Nanobody substitutions against an acylphosphatase

The target is acylphosphatase from Vanessa tameamea.

Target sequence: MLLLLTTINGSFKTYCSTATATMALRNIDFEAYGRVQGVFFRKYIKQQADMLQLKGWCRNTSRGTVEGQMQGPSYNLEKMSNCLVNPANPRVLIEKVEFKNDKHITEYTFSNFDIRRDD

Starting nanobody, with both chains numbered sequentially: QVQLVESGGGLVQAGGSLRLSCAASGLNGDLLMMGWFRQAPGKEREFVAAISRSGVTQYADSVKGRFTISRDNSKNTQYLQMNSLKPEDTAVYYCAALLKERRPGITLRYYWGQGTQVTVSS

Predicted structure:
Amino acid sequence: MLLLLTTINGSFKTYCSTATATMALRNIDFEAYGRVQGVFFRKYIKQQADMLQLKGWCRNTSRGTVEGQMQGPSYNLEKMSNCLVNPANPRVLIEKVEFKNDKHITEYTFSNFDIRRDD
Amino acid sequence: QVQLVESGGGLVQAGGSLRLSCAASGLNGDLLMMGWFRQAPGKEREFVAAISRSGVTQYADSVKGRFTISRDNSKNTQYLQMNSLKPEDTAVYYCAALLKERRPGITLRYYWGQGTQVTVSS
């Protein structure tokens, strides 16, 4: 899967001062469409989120999608967004990923990143 | 309608070369990347090569040094030059494009061509 998107090395340039970066937490909700259930995609998401020190959750939906919520510094959220559209697992086939409720937050509302029970 | 049209596939002897083309039309968002994936019978689709809007390239290890991806920005067209072809390169090659679509919110969406057959005989 491609790793060029939403990275500093790819199509997007990201500017962030050190002081701003350390205080700027954001929340992004996501929903991934495609062949995303029964292919270990949620396990992949948790592993990447833990490596990026993101908090939140993901789960399977009755729509056949994987949805979730992720919180952290903007830089790490951009890296995670790339992981969502370019998963390393070849059994995962991403059609699209929708991102909603992208907003600044002042504190985390989750302590971990967890795989939740299906909706 | 977003459409991706591949051309240039065919049959070639091992050691030979082919050049694939893919033209994108009907774009409804920002074209972030174009590239190639391939799928051999009974195998999972695998990444081959990609080129970003800014010209940054990436290749699968199995094709580095043999394949070169390029693009013509004026035509939203990308090319894959395949040299030193091997029988294990035999597959259907799919053009892929990743678009950033707005409203509501942001969506990152892949579009795919119908594929072009590449067959490398020994």

All structures and outcomes here are computed rather than measured, with each effect judged by comparing modelled interfaces.

1. The starting nanobody is the first reference, the design a candidate must beat. In its CDR3 loop, L98 has no lasting target contact, while I106 forms a backbone hydrogen bond with target F99. What does L98E + I106L do? Result: It is predicted to weaken binding greatly. No reliable binding position emerges, so the new contacts are unknown. A charge at the base of CDR3 may unsettle the loop, though either substitution could be responsible.

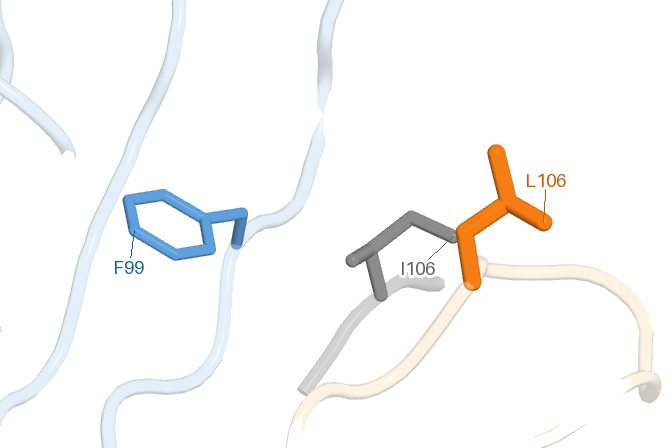
Binder I106L, overlaid on the earlier pose near target F99, with the old side chain gray, the new one orange and the target blue. Only one of the repeated predictions is pictured each time, with dashes for its possible hydrogen bonds; some don't hold up in repeat predictions, and the text doesn't count them.

2. Binder K100 grazes target F12, and binder T107 rests against target K96 and E98. How does K100M + T107W, both in CDR3, fare? Result: Predicted binding is sharply reduced, and the nanobody cannot be placed with confidence. Tryptophan may be too bulky for the space threonine occupies beside two charged side chains, but its effect is not separated from that of K100M.

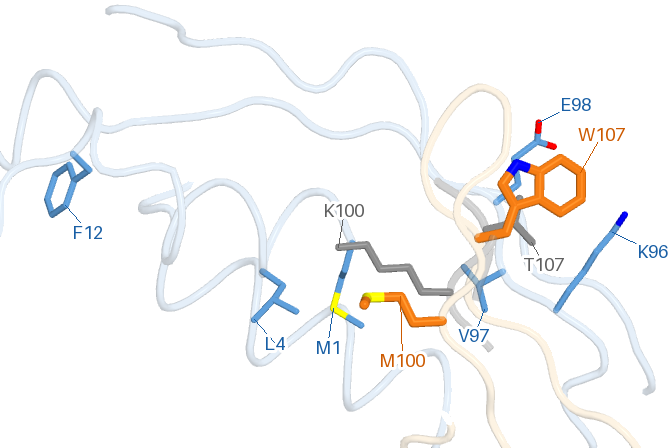
Binder K100M + T107W, with target M1, L4, F12, K96, V97 and E98.

3. In CDR3, I106 pairs its backbone with target F99, while L108 pairs with target V97 and lies against V85 and F99. What follows from I106M + L108I? Result: The pair is predicted to destabilize the complex severely, leaving no trustworthy pose. Both positions stay hydrophobic, which suggests that side-chain shape matters along this stretch.

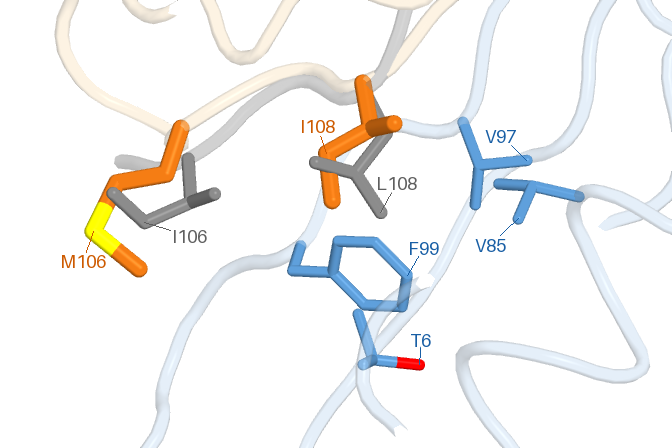
Binder I106M + L108I, overlaid on the earlier pose, with target T6, V85, V97 and F99.

4. In CDR2, V56 has no stable target contact and Q58 only brushes target L2 and L3. What is the effect of V56I + Q58R? Result: This candidate is predicted to strengthen binding and becomes the reference. The nanobody shifts on the target, yet neither new residue makes a consistent contact, so their contacts do not explain the gain.

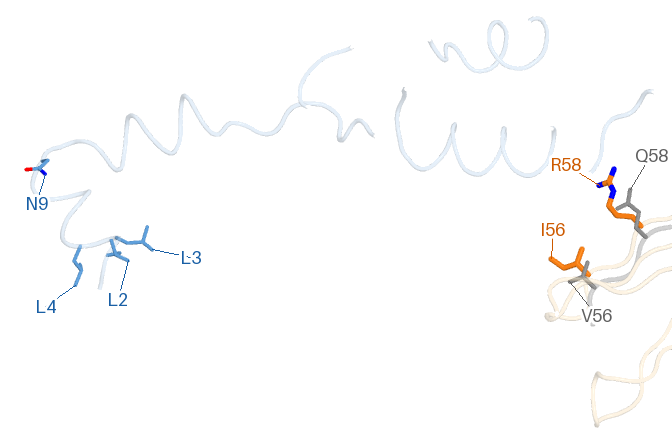
Binder V56I + Q58R, with target L2, L3, L4 and N9.

5. Binder Y110, in CDR3, sits against target V85 and I94 and hydrogen-bonds to N86 and the backbones of V85 and E95. Binder L108 contacts target V85, V97 and F99. How does L108I + Y110H compare? Result: It is predicted to be very harmful. In a shifted pose, I108 keeps leucine's partners, while H110 keeps tyrosine's contacts except the bond to the target V85 backbone. Histidine is probably too short to stand in for the tyrosine hydroxyl, although L108I may also contribute.

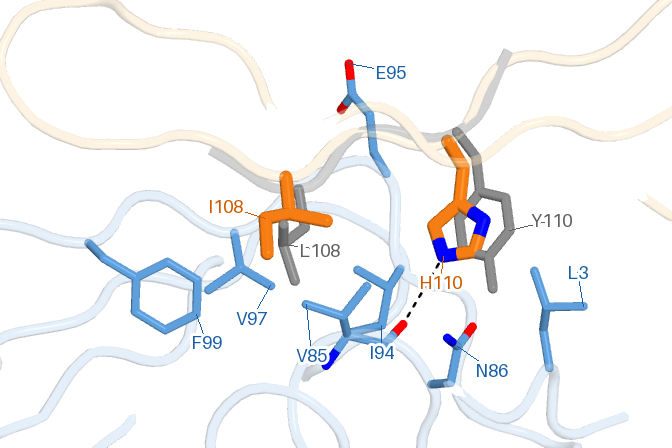
Binder L108I + Y110H, with the old binder overlaid on the new pose, beside target L3, V85, N86, I94, E95, V97 and F99.

6. Binder L108 touches target V85 and F99 and bonds to the V97 backbone. Its neighbor R109, which initially formed a salt bridge with target E95, lies against the similarly charged target K96. What happens with L108P + R109K? Result: Predicted binding is greatly reduced, with no dependable pose. Lysine preserves the charge, so proline is the likelier cause: it restricts the backbone and lacks the amide hydrogen used in strand pairing.

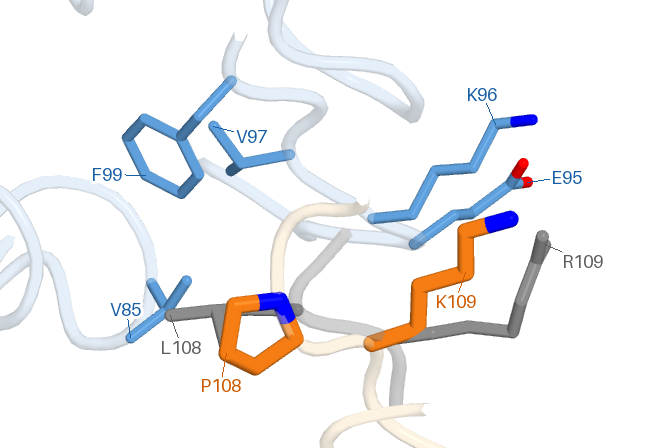
Binder L108P + R109K, overlaid on the earlier pose, with target V85, E95, K96, V97 and F99.

7. Binder L108 and Y110 both lean on target V85, and Y110 also bonds to target N86. What does L108Y + Y110T do? Result: It is predicted to weaken binding substantially. The pose moves, with Y108 retaining leucine's contacts. T110 bonds to the backbones of target I94 and E95 but loses V85 and N86. A ring at binder position 108 apparently cannot make up for the one removed at 110.

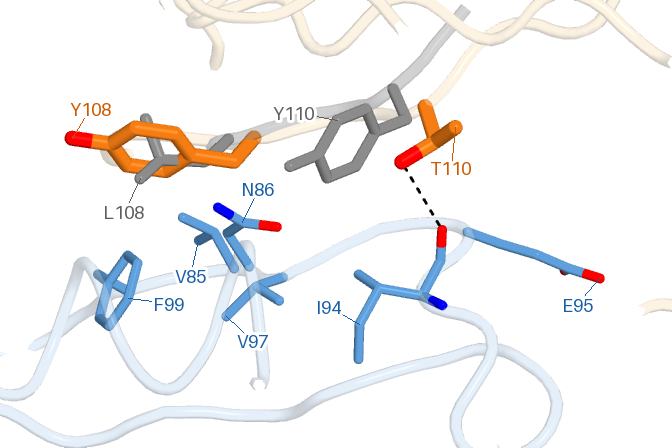
Binder L108Y + Y110T, with target V85, N86, I94, E95, V97 and F99.

8. Neither R53 in CDR2 nor P104 in CDR3 touches the target consistently. How does R53V + P104G fare? Result: Predicted binding is improved, and this candidate is the new reference. The new residues also lack stable target contacts, leaving no direct explanation. Glycine might let CDR3 settle more comfortably, but neither substitution is tested alone.

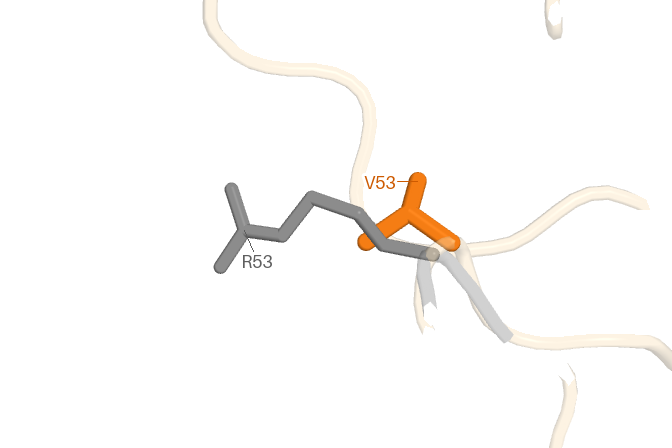
Binder R53V, with no target residue near enough to draw.

9. Binder R58 now rests on target N86 and hydrogen-bonds to it, while binder Y110 engages target V85, N86, I94 and E95. What comes of R58L + Y110V? Result: The candidate is predicted to destabilize the complex greatly, and its placement is uncertain. Neither new side chain can form hydrogen bonds, so target N86 plausibly loses both partners.

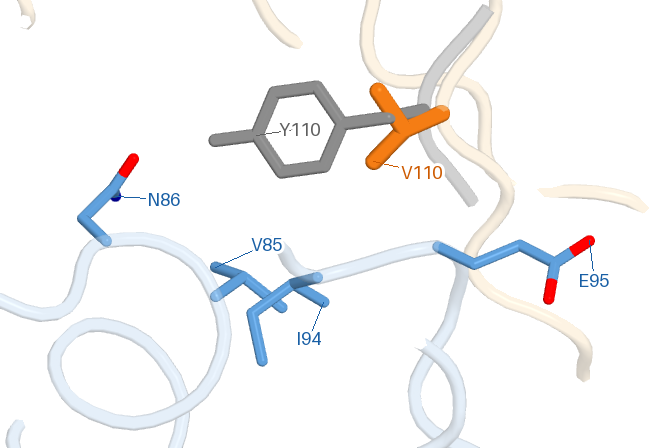
Binder Y110V, overlaid on the earlier pose, with target V85, N86, I94 and E95.

10. Binder T107 lies against target K96 and E98, and binder L108 meets target V85, V97 and F99. What is the effect of T107L + L108I? Result: It is predicted to be strongly harmful. Both positions keep their partners, but binder Y110 no longer presses against target V85, and binder M33 settles against target N86. Altered side-chain shapes may therefore disturb the fit farther along the loop.

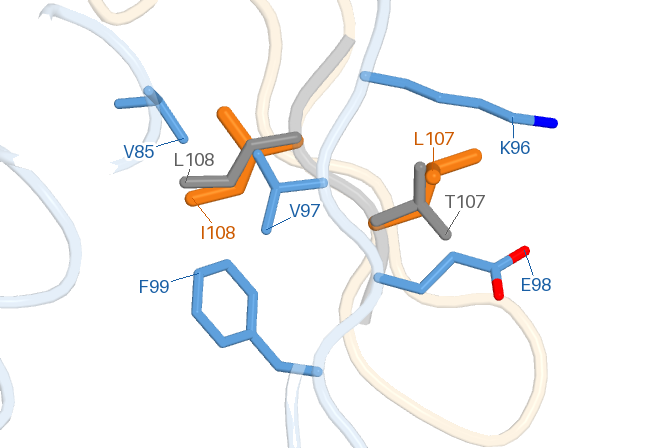
Binder T107L + L108I, with target V85, K96, V97, E98 and F99.

11. In CDR1, D30 has no persistent target contact and M33 just reaches target N86. What does D30E + M33Q do? Result: It is predicted to stabilize the complex and is carried forward as the reference. E30 still has no regular partner, while Q33 gains a hydrogen bond to target N86. Pairing two amide side chains is the likely benefit, although a contribution from D30E cannot be excluded.

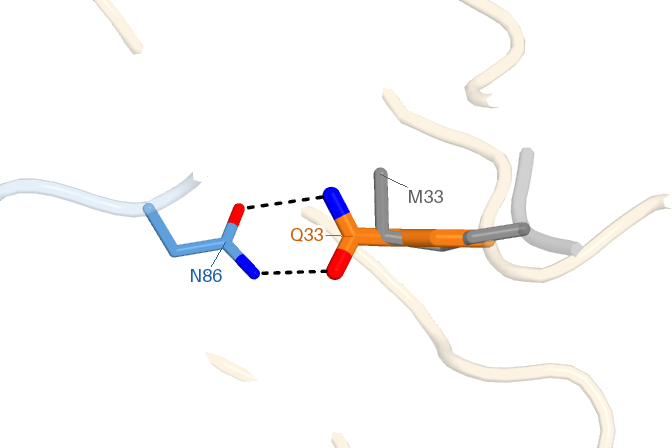
Binder M33Q, with target N86.

12. Binder Q33 and Y110 both hydrogen-bond to target N86, and the tyrosine also lies against target V85 and I94. How does Q33E + Y110N compare? Result: Predicted binding is much reduced. E33 only skims target N86, and N110 is left with bonds to the target I94 and E95 backbones. Losing both the N86 bonds and the ring's hydrophobic contact probably accounts for the drop.

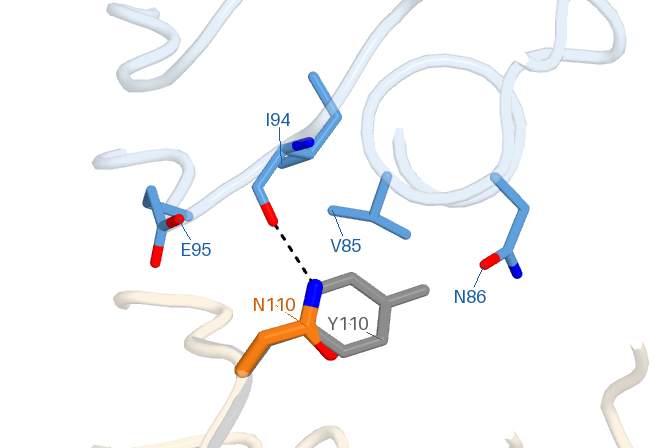
Binder Y110N, with target V85, N86, I94 and E95.

13. Binder R58 bonds to target N86, and binder L98 now nestles against target V85. What follows from R58N + L98P? Result: The pair is predicted to weaken binding severely, and no convincing arrangement of the complex is found. Asparagine may be too short to reach target N86, while proline may distort the base of CDR3.

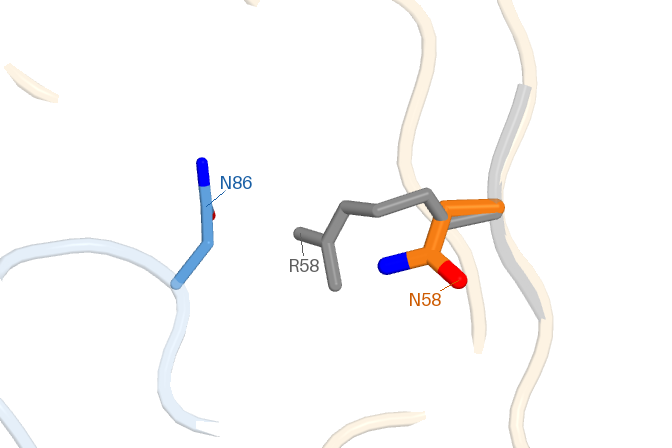
Binder R58N, overlaid on the earlier pose, with target N86.

14. Binder R58 hydrogen-bonds to target N86, and binder R109 holds its positive charge near target K96. What happens with R58L + R109E? Result: Predicted binding is reduced. E109 stays against target K96 without the like-charge pairing, but L58 makes only glancing contact with target N86. The lost hydrogen bond may outweigh any electrostatic relief.

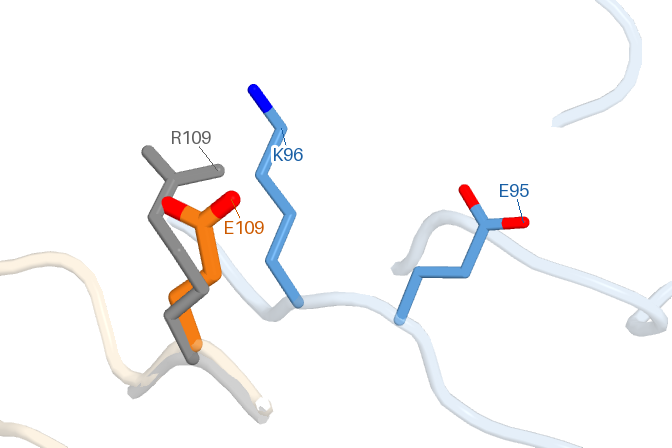
Binder R109E, with target E95 and K96.

15. Binder L98 contacts target V85, and binder R109 lies alongside target K96. How does L98G + R109H fare? Result: It is predicted to be very harmful, with a pose too uncertain to read. Glycine removes a hydrophobic side chain and loosens the backbone, which could undermine the contact with target V85. The share due to R109H is unknown.

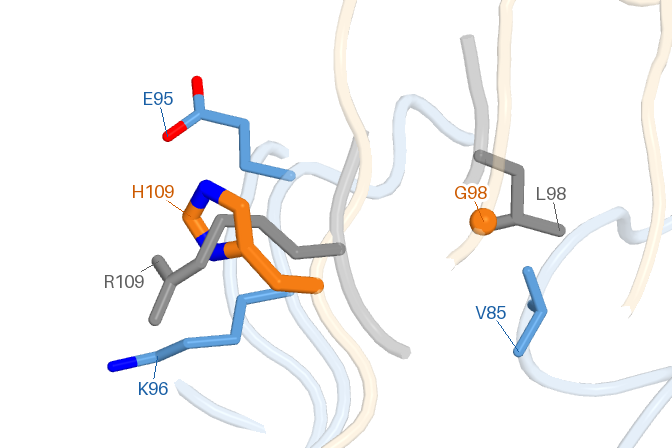
Binder L98G + R109H, with target V85, E95 and K96.

16. Binder I106 now rests against target F99 as well as bonding to its backbone, and binder R109 adjoins target K96. What does I106V + R109K do? Result: Predicted binding is essentially unchanged, and the reference stays. V106 keeps both interactions with target F99, and K109 still touches target K96. Valine shares isoleucine's branching and lysine shares arginine's charge, which probably explains the tolerance.

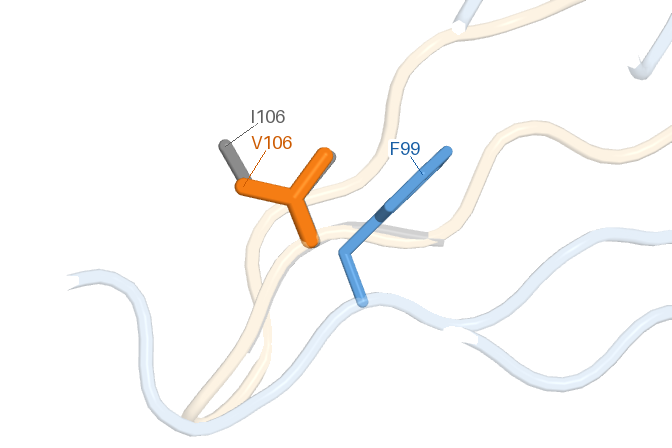
Binder I106V, with target F99.

17. Binder T107 touches target K96 and E98, while binder Y110 contacts target V85, N86, I94 and E95. What is the effect of T107I + Y110I? Result: The candidate is predicted to destabilize the complex greatly. I107 keeps threonine's partners, and I110 retains target I94 and E95 but loses V85 and N86. Hydrophobicity alone seems a poor replacement for tyrosine's reach and hydroxyl, though T107I may add to the loss.

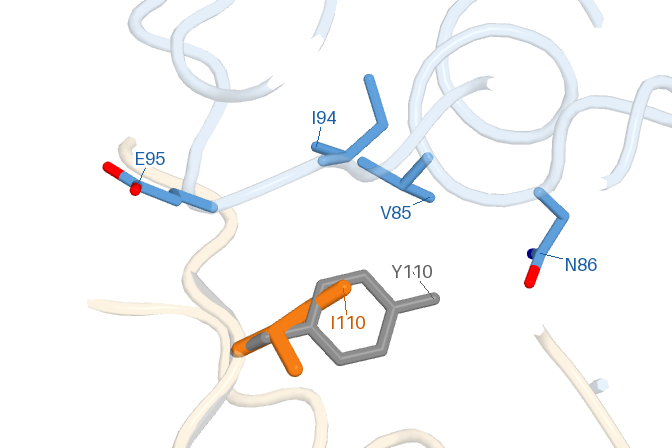
Binder Y110I, with target V85, N86, I94 and E95.

The best design overall is candidate 11, which carries D30E + M33Q + R53V + V56I + Q58R + P104G. Its predicted binding is greatly improved over the start, and its interface is modelled with confidence.

Final sequence: QVQLVESGGGLVQAGGSLRLSCAASGLNGELLQMGWFRQAPGKEREFVAAISVSGITRYADSVKGRFTISRDNSKNTQYLQMNSLKPEDTAVYYCAALLKERRGGITLRYYWGQGTQVTVSS

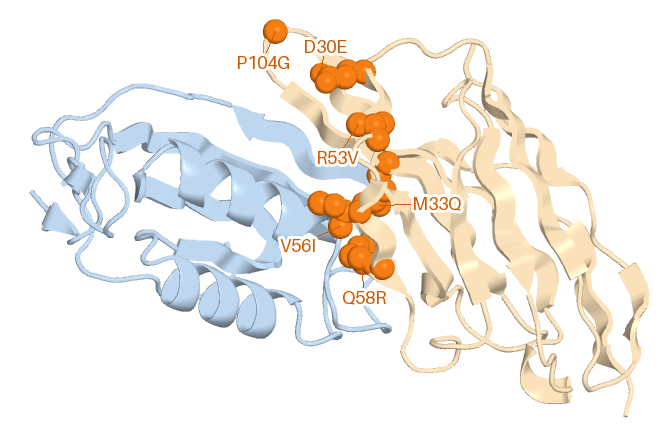
The whole final complex, with the target pale blue, the binder pale orange and side chains that differ from the start as orange spheres.

Against this target, the predictions favor a CDR3 that runs like an extra strand along the target's own, with binder positions 106, 108 and 110 pairing with the backbones of target F99, V97 and E95. The preferred side chains are isoleucine or valine at 106, the small polar threonine at 107, leucine at 108 and tyrosine at 110, with arginine or lysine acceptable at 109. Binder L98 joins L108 and Y110 in a hydrophobic cluster around target V85.

The predictions also favor surrounding target N86 with hydrogen-bonding side chains, here binder Q33, R58 and Y110. In the framework, F37 and W112 lie against target L93, E44 forms a salt bridge with target R35, and the R45 backbone bonds to that same residue, although no candidate tests these positions.

The changes to avoid, by these predictions, are smaller residues at binder position 110, larger hydrophobic ones at 107, any tested replacement of leucine at 98 or 108 (even isoleucine at 108), and substitutions that give up hydrogen bonds to target N86. Because every candidate pairs two substitutions, these single-position preferences remain inferences.